Engineer: The target is a FeoA-like domain protein from Fusobacteriaceae, of a family associated with ferrous iron transport.

Its sequence: MTPLVFAEQNKEFVIKEIKGRDKDKNRLTEKGFCIGNKICLLRDDQSNYIVKINDTKYVLNFGLANKIIIDNE

The starting nanobody: QWQLVESGGGLVQAGGSLRLSCTASGFTYSIDNAGWYRQTAGNEREWVAFIILNGNYNYADSVKGRFTISRDNAKNTVYLQMNSLKPEDTAVYYCAAKMAYDLYEKHWGQGTPVTVSS

Backbone model:
Amino acid sequence: MTPLVFAEQNKEFVIKEIKGRDKDKNRLTEKGFCIGNKICLLRDDQSNYIVKINDTKYVLNFGLANKIIIDNE
Amino acid sequence: QWQLVESGGGLVQAGGSLRLSCTASGFTYSIDNAGWYRQTAGNEREWVAFIILNGNYNYADSVKGRFTISRDNAKNTVYLQMNSLKPEDTAVYYCAAKMAYDLYEKHWGQGTPVTVSS
């Protein structure tokens, strides 16, 4: 397993774990960040993480992106 | 060409400490994001810690409070200080890094073995 923030860009991975408090998990789950869903890191500028889930792009800050754990590369 | 070179592995007793180093050598590219993984025989590589260029970091739950990741950008080097070592920490430790010229790809070192005896 690997943190999303340390993943290779433009590769598709599977979400394995969402860390943090239930409130933070609920916010991510409502946007489609669920265990088992596919995720792709499109851009990493250290402050903003542009990701794709189900053909929708989202911008996450480090604090939220840091809670997403994906499968091994 | 260039490579990531780990060092600092070895044999240590439980409760002991080791400091691993990872240096990008062979040309002038800077390490951007870097981290450490470990692998035991018959298992997948397990993420241990990462540090990004702005200094933000995270650790796997199994090592929090015992391991510290840090970097020295002038030496193009990333460190893993491992304290309060347990037999369960026995593994081959791999450095991984994204280089500033291309953040799409993660590069791997050859690995440095760590053995923690009880």

Where is the site?

Analyst: Mostly on loops. The target offers hydrophobic Pro3, Val5 and Phe6, plus Phe62 on a helix, along with polar Glu8, Gln9, Asp44, Gln46 and Asn66. All structures and binding effects here are computed, not measured. Numbering is sequential along each chain, without an antibody scheme.

Engineer: What comes of giving the binder asparagine in place of Gly35, isoleucine in place of Phe50 and threonine in place of Asn54?

Analyst: Predicted binding is greatly reduced, and no reliable pose emerges. Phe50 in CDR2 originally lies against the target's Pro3, Val5, Phe6 and Phe62. Isoleucine may cover that patch poorly, though the changes cannot be separated.

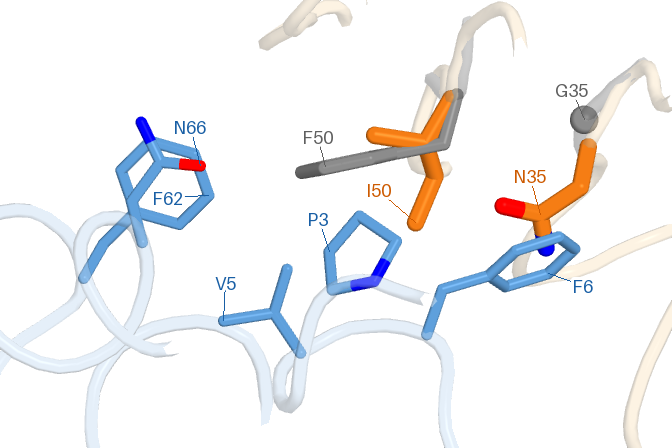
Isoleucine in place of Phe50 and asparagine in place of Gly35, overlaid on the earlier pose, with old side chains gray, new ones orange and target residues, including Phe6 and Phe62, blue. Throughout, dashed lines are the polar contacts of just the one model drawn; only those that persist from model to model count as bonds in the text.

Engineer: And aspartate in place of Gly35, with tryptophan in place of Tyr104?

Analyst: This is expected to reduce affinity sharply, leaving the pose uncertain. Gly35 in CDR1 grazes target Phe6, an unlikely neighbor for a carboxylate. Tyr104 in CDR3 rests against target Gln9 and Asn10, where tryptophan might fit badly.

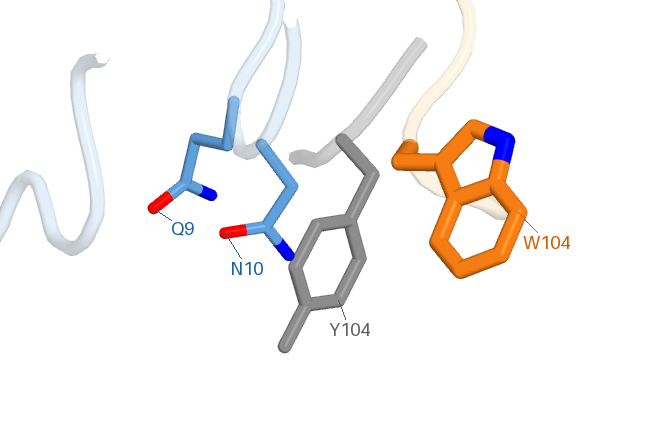
Tryptophan in place of Tyr104, overlaid on the earlier pose beside target Gln9 and Asn10.

Engineer: What about lysine in place of Gly35 and proline in place of Tyr57?

Analyst: The pair is predicted to destabilize the complex severely, with no dependable pose. The original residues only brush target Phe6 and Phe62, respectively, so crowding or proline's backbone constraint seems likelier than lost contacts.

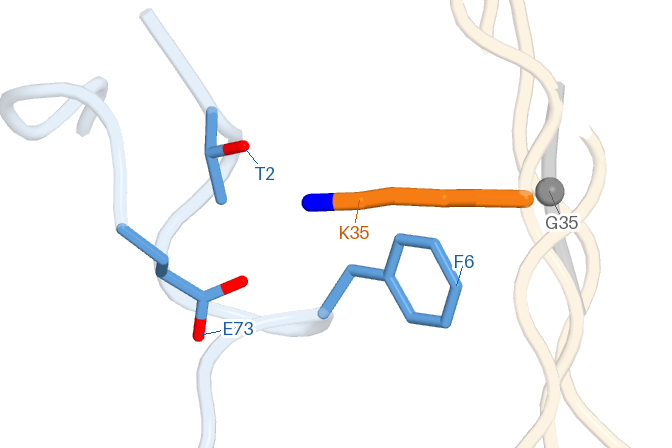
Lysine in place of Gly35, overlaid on the earlier pose near target Thr2, Phe6 and Glu73.

Engineer: Methionine in place of Gly35, phenylalanine in place of Asn56 and threonine in place of Tyr104?

Analyst: Predicted binding is reduced. Methionine reaches target Pro3 and Phe6, but binder Tyr37 leaves Phe6 and binder Asn33 loses its hydrogen bond to target Asp44, suggesting displaced neighbors. Position 56 still meets target Phe62, while threonine keeps only packing against target Gln9.

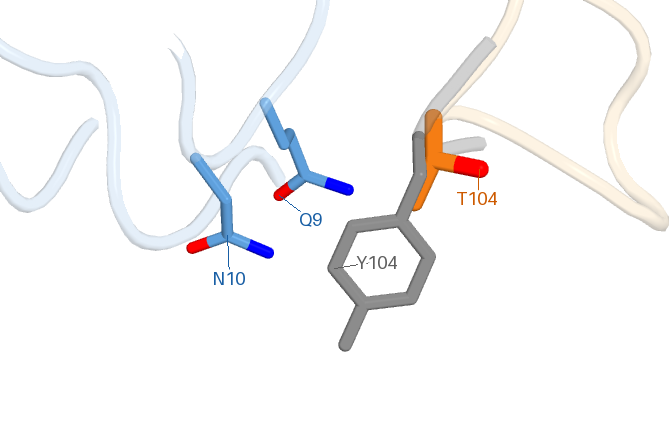
Threonine in place of Tyr104, with target Gln9 and Asn10.

Engineer: Within CDR2, how do valine in place of Ile52, serine in place of Asn54 and aspartate in place of Tyr57 fare?

Analyst: They are expected to reduce affinity, and the pose is unreliable. Ile52 contacts target Gln46 and Phe62, which the shorter valine may struggle to reach.

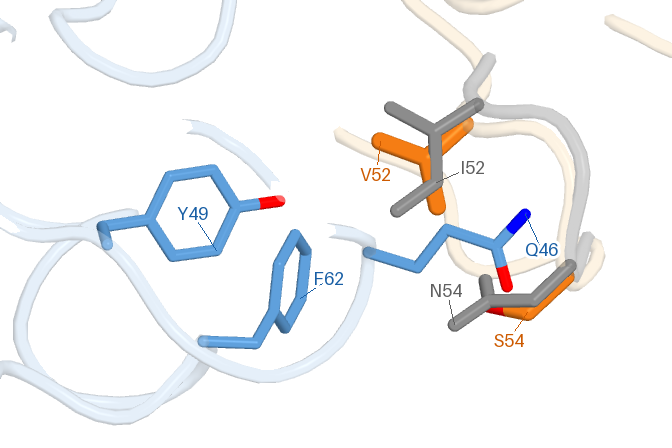
Valine in place of Ile52 and serine in place of Asn54, with target Gln46, Tyr49 and Phe62.

Engineer: Leucine in place of Ile52 and leucine in place of Lys98?

Analyst: Predicted binding is reduced, and the binder sits differently. Position 52 moves from target Gln46 and Phe62 to Pro3. In CDR3, position 98 trades a hydrogen bond to target Ala7's backbone for contact with Phe6 and Phe62. The shift obscures each change's contribution.

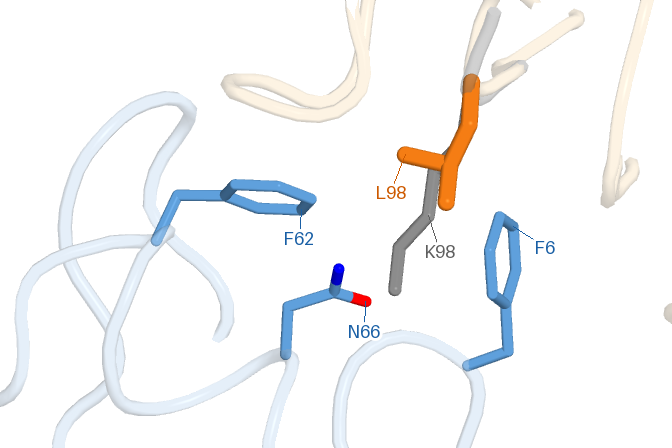
Leucine in place of Lys98 near target Phe6 and Phe62, with the old binder overlaid on the new pose.

Engineer: What follows from valine in place of Asn56 and alanine in place of Lys106?

Analyst: Predicted binding is greatly reduced, without a trustworthy pose. Lys106 in CDR3 hydrogen-bonds to target Phe6's backbone and forms a salt bridge with Glu73; alanine's methyl can do neither. Valine may also disturb position 56's contact with target Phe62.

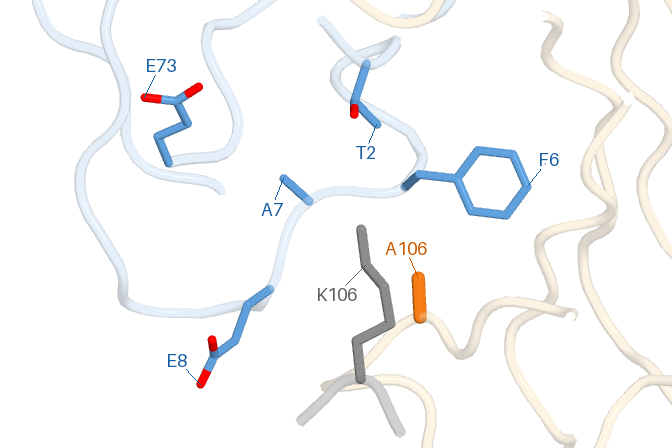
Alanine in place of Lys106, with target Phe6, Glu8 and Glu73.

Engineer: Asparagine in place of Asp32 and tryptophan in place of Leu53?

Analyst: Predicted binding is essentially unchanged, so the start remains the running best. Tryptophan lies against target Gln46 and bonds to its backbone, while binder positions 32 and 33 lose their hydrogen bonds to that residue. Gains and losses may cancel.

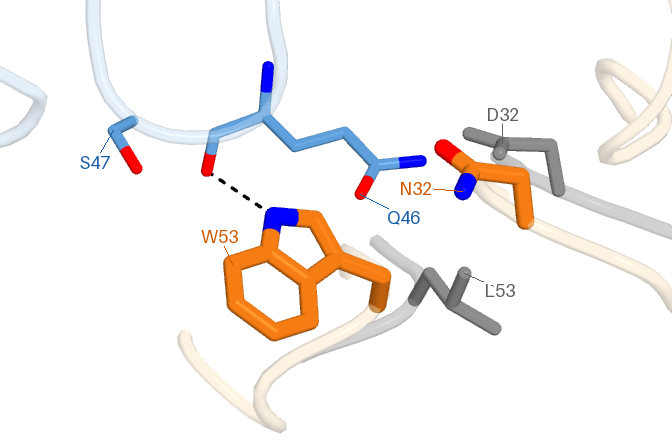
Tryptophan in place of Leu53 and asparagine in place of Asp32, with target Gln46 and Ser47.

Engineer: How about leucine in place of Ile52 with threonine in place of Tyr104?

Analyst: This step is expected to enhance affinity greatly and becomes the running best. Leucine keeps target Phe62 but releases Gln46. Threonine retains the packing and backbone hydrogen bond with target Gln9, dropping Asn10. These contacts do not explain the gain. Both changes appear in earlier losing steps, so their companions evidently matter.

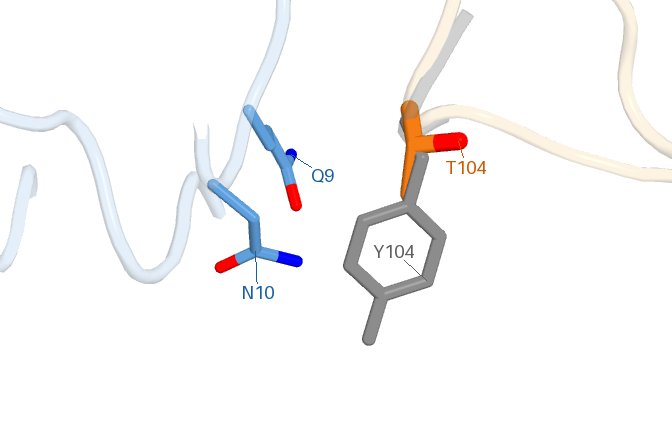
Threonine in place of Tyr104, beside target Gln9 and Asn10.

Engineer: From there, threonine in place of Gly35 and arginine in place of Asn54?

Analyst: They are predicted to destabilize the complex severely, and no credible pose remains. In the running best, Asn54 hydrogen-bonds with target Gln46, which arginine may disrupt. Every replacement of Gly35 so far accompanies a loss, suggesting limited room, although none comes alone.

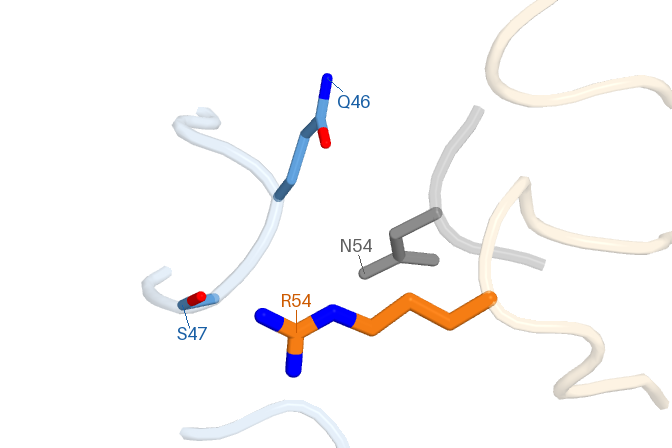
Arginine in place of Asn54, with target Gln46 and Ser47.

Engineer: Histidine in place of Asn54 and threonine in place of Asn58?

Analyst: Predicted binding is sharply reduced. Histidine touches target Gln46 without asparagine's hydrogen bonds, while threonine keeps the bond to target Asn66 but loses the packing. Binder Phe50 also slips off target Val5 and Phe62, and new contacts elsewhere apparently cannot compensate.

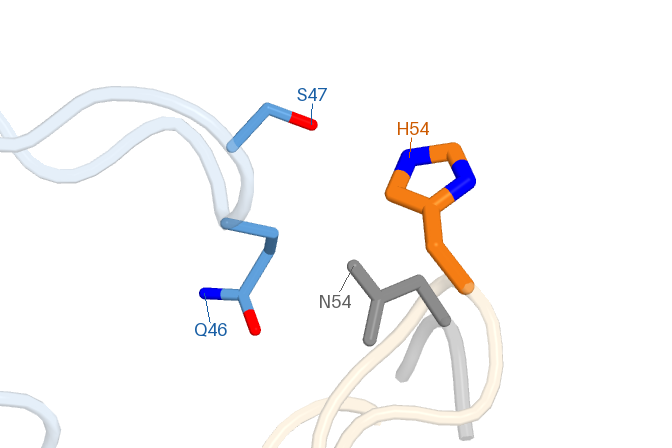
Histidine in place of Asn54, with target Gln46 and Ser47.

Engineer: What of arginine in place of Asn54, glutamine in place of Asn56 and asparagine in place of Thr104?

Analyst: Together they are expected to reduce affinity. Arginine gains a hydrogen bond to target Ser47 but loses the one to Gln46's backbone, possibly a poor trade. The other two preserve their contacts with target Phe62 and Gln9.

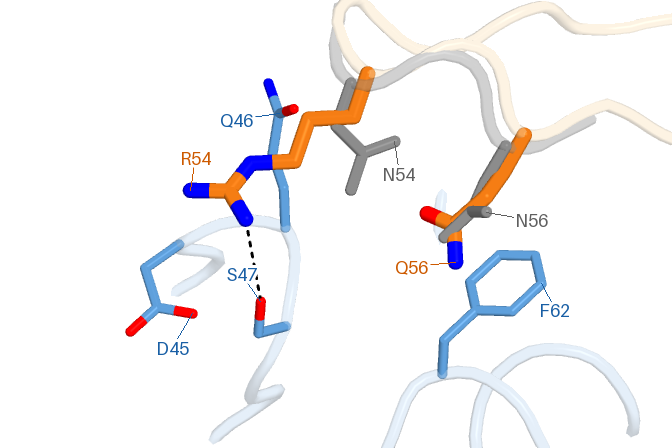
Arginine in place of Asn54 and glutamine in place of Asn56, with target Gln46, Ser47 and Phe62.

Engineer: Asparagine in place of Leu52 and phenylalanine in place of Tyr57?

Analyst: Predicted binding is about the same, and neither is kept. Position 52 exchanges hydrophobic contact with target Phe62 for packing and a hydrogen bond at Gln46, suggesting it can serve either surface. Either ring at 57 only skims Phe62.

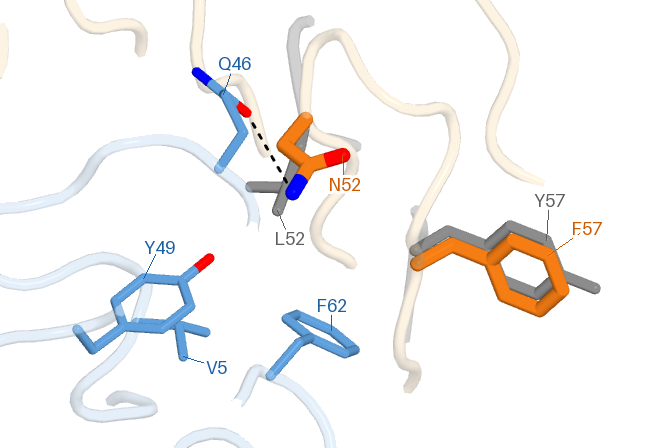
Asparagine in place of Leu52 and phenylalanine in place of Tyr57, with target Gln46 and Phe62.

Engineer: And serine in place of Asn33, with lysine in place of Glu105?

Analyst: Predicted binding is improved, and both join the running best. Serine in CDR1 stays against target Phe6 but gives up a hydrogen bond to Gln46. Position 105 hardly meets target Glu8 before or after, though lysine may relieve charge repulsion. Binder Leu53 regains a backbone bond to Gln46, and the backbone bond with target Gln9 passes from binder Thr104 to Leu103. Either change could be responsible.

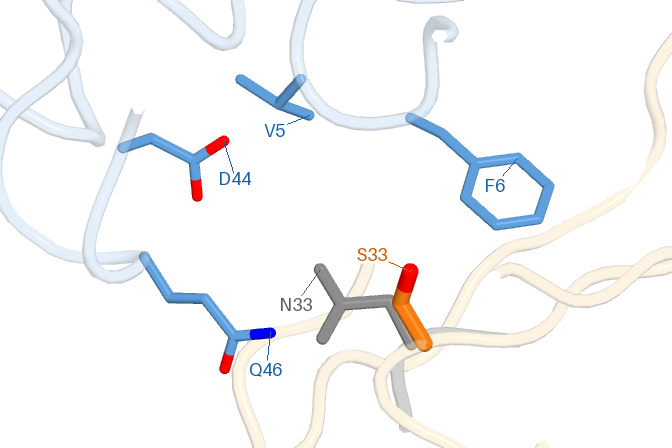
Serine in place of Asn33, with target Phe6, Asp44 and Gln46.

Engineer: Valine in place of Leu53 and tryptophan in place of Lys106?

Analyst: This is expected to reduce affinity greatly, leaving the pose unresolved. Leu53 bonds to target Gln46 through its backbone, which valine could also do. Suspicion therefore falls on tryptophan, which lacks the flexible, charged arm that reaches target Phe6's backbone and Glu73.

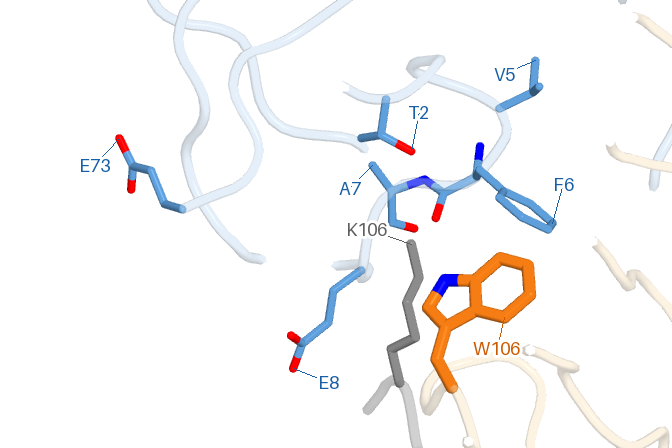
Tryptophan in place of Lys106, with target Phe6, Glu8 and Glu73.

Engineer: How do glutamate in place of Asp32 and threonine in place of Asn56 compare?

Analyst: They are predicted to destabilize the complex. Each keeps its target partner, Gln46 and Phe62 respectively. The cost may be indirect: binder Asn54 loses its bond to Gln46's backbone, and binder Asn58 its packing against target Asn66.

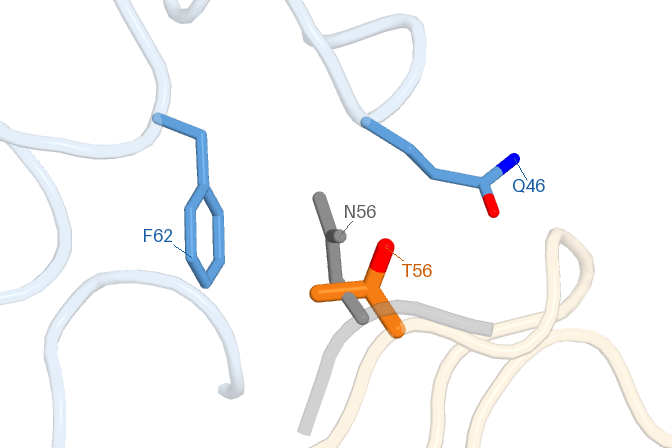
Threonine in place of Asn56, with target Gln46 and Phe62.

Engineer: Lysine in place of Ser33, glycine in place of Ala34 and leucine in place of Lys98?

Analyst: This step is predicted to stabilize the complex and becomes the running best. Lysine keeps contact with target Phe6, adding a salt bridge to Asp44 and a hydrogen bond to Val5's backbone. Leucine gives up the bond to target Ala7 and lies against Phe6 and Glu8, while position 34 stays peripheral. Charge pairing plausibly helps, but no change is isolated.

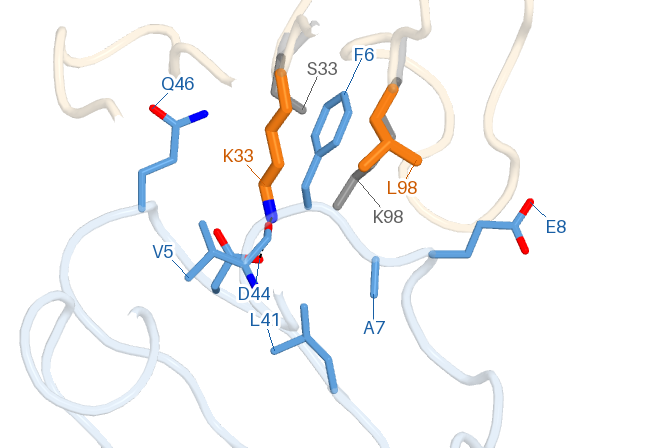
Lysine in place of Ser33 and leucine in place of Lys98, with target Val5, Phe6, Glu8 and Asp44.

Engineer: What about asparagine in place of Thr104 and asparagine in place of Lys106?

Analyst: Predicted binding is reduced. Position 104 swaps contact with target Gln9 for a hydrogen bond to Asn10. Position 106 holds target Glu8 but loses Phe6, probably for lack of reach, and binder Leu98 leaves Phe6 too.

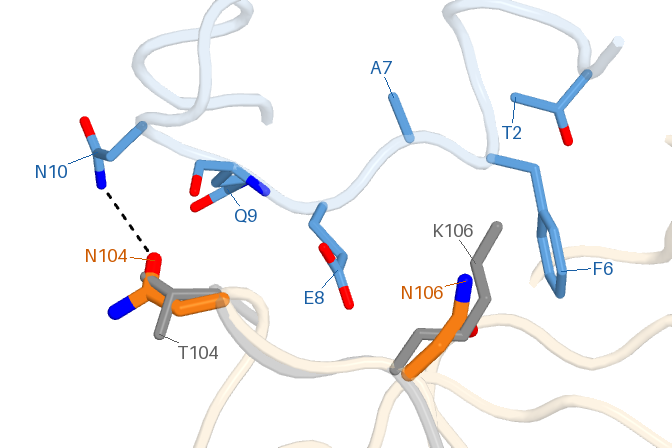
Asparagine in place of both Thr104 and Lys106, with target Phe6, Glu8, Gln9 and Asn10.

Engineer: Which design is best overall?

Analyst: The one carrying Lys33, Gly34, Leu52, Leu98, Thr104 and Lys105. Its predicted binding is greatly improved over the start, with a confidently modelled interface.

Its sequence: QWQLVESGGGLVQAGGSLRLSCTASGFTYSIDKGGWYRQTAGNEREWVAFILLNGNYNYADSVKGRFTISRDNAKNTVYLQMNSLKPEDTAVYYCAALMAYDLTKKHWGQGTPVTVSS

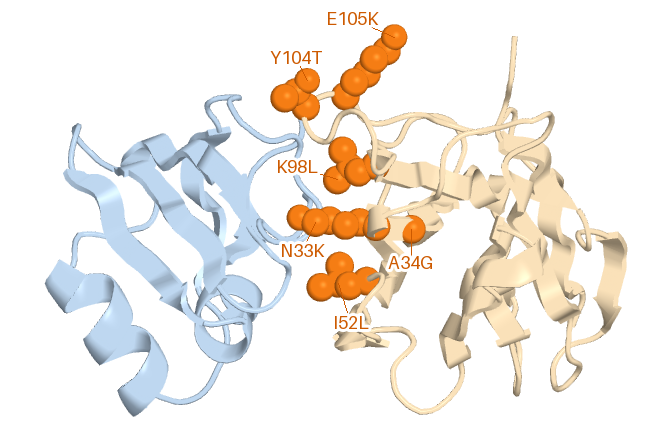
The whole final complex, target pale blue and binder pale orange, with side chains that differ from the start as orange spheres.

Engineer: So what does this target want from a binder?

Analyst: The predictions favor aromatic and aliphatic cover for the target's Pro3, Val5, Phe6 and Phe62, supplied by binder Tyr37, Trp47, Phe50, Leu52 and Leu98. They favor long, positive side chains at binder 33 and 106, reaching target Asp44 and the backbone of Val5 and Phe6. Short polar residues suit the rest: binder Asp32 and Asn54 for target Gln46, Asn58 for target Asn66, and Thr104 beside target Gln9.

With the caution that changes always come in groups, the predictions argue against adding a side chain at binder Gly35, removing Phe50's ring, or replacing Asn54, Asn56 or Lys106.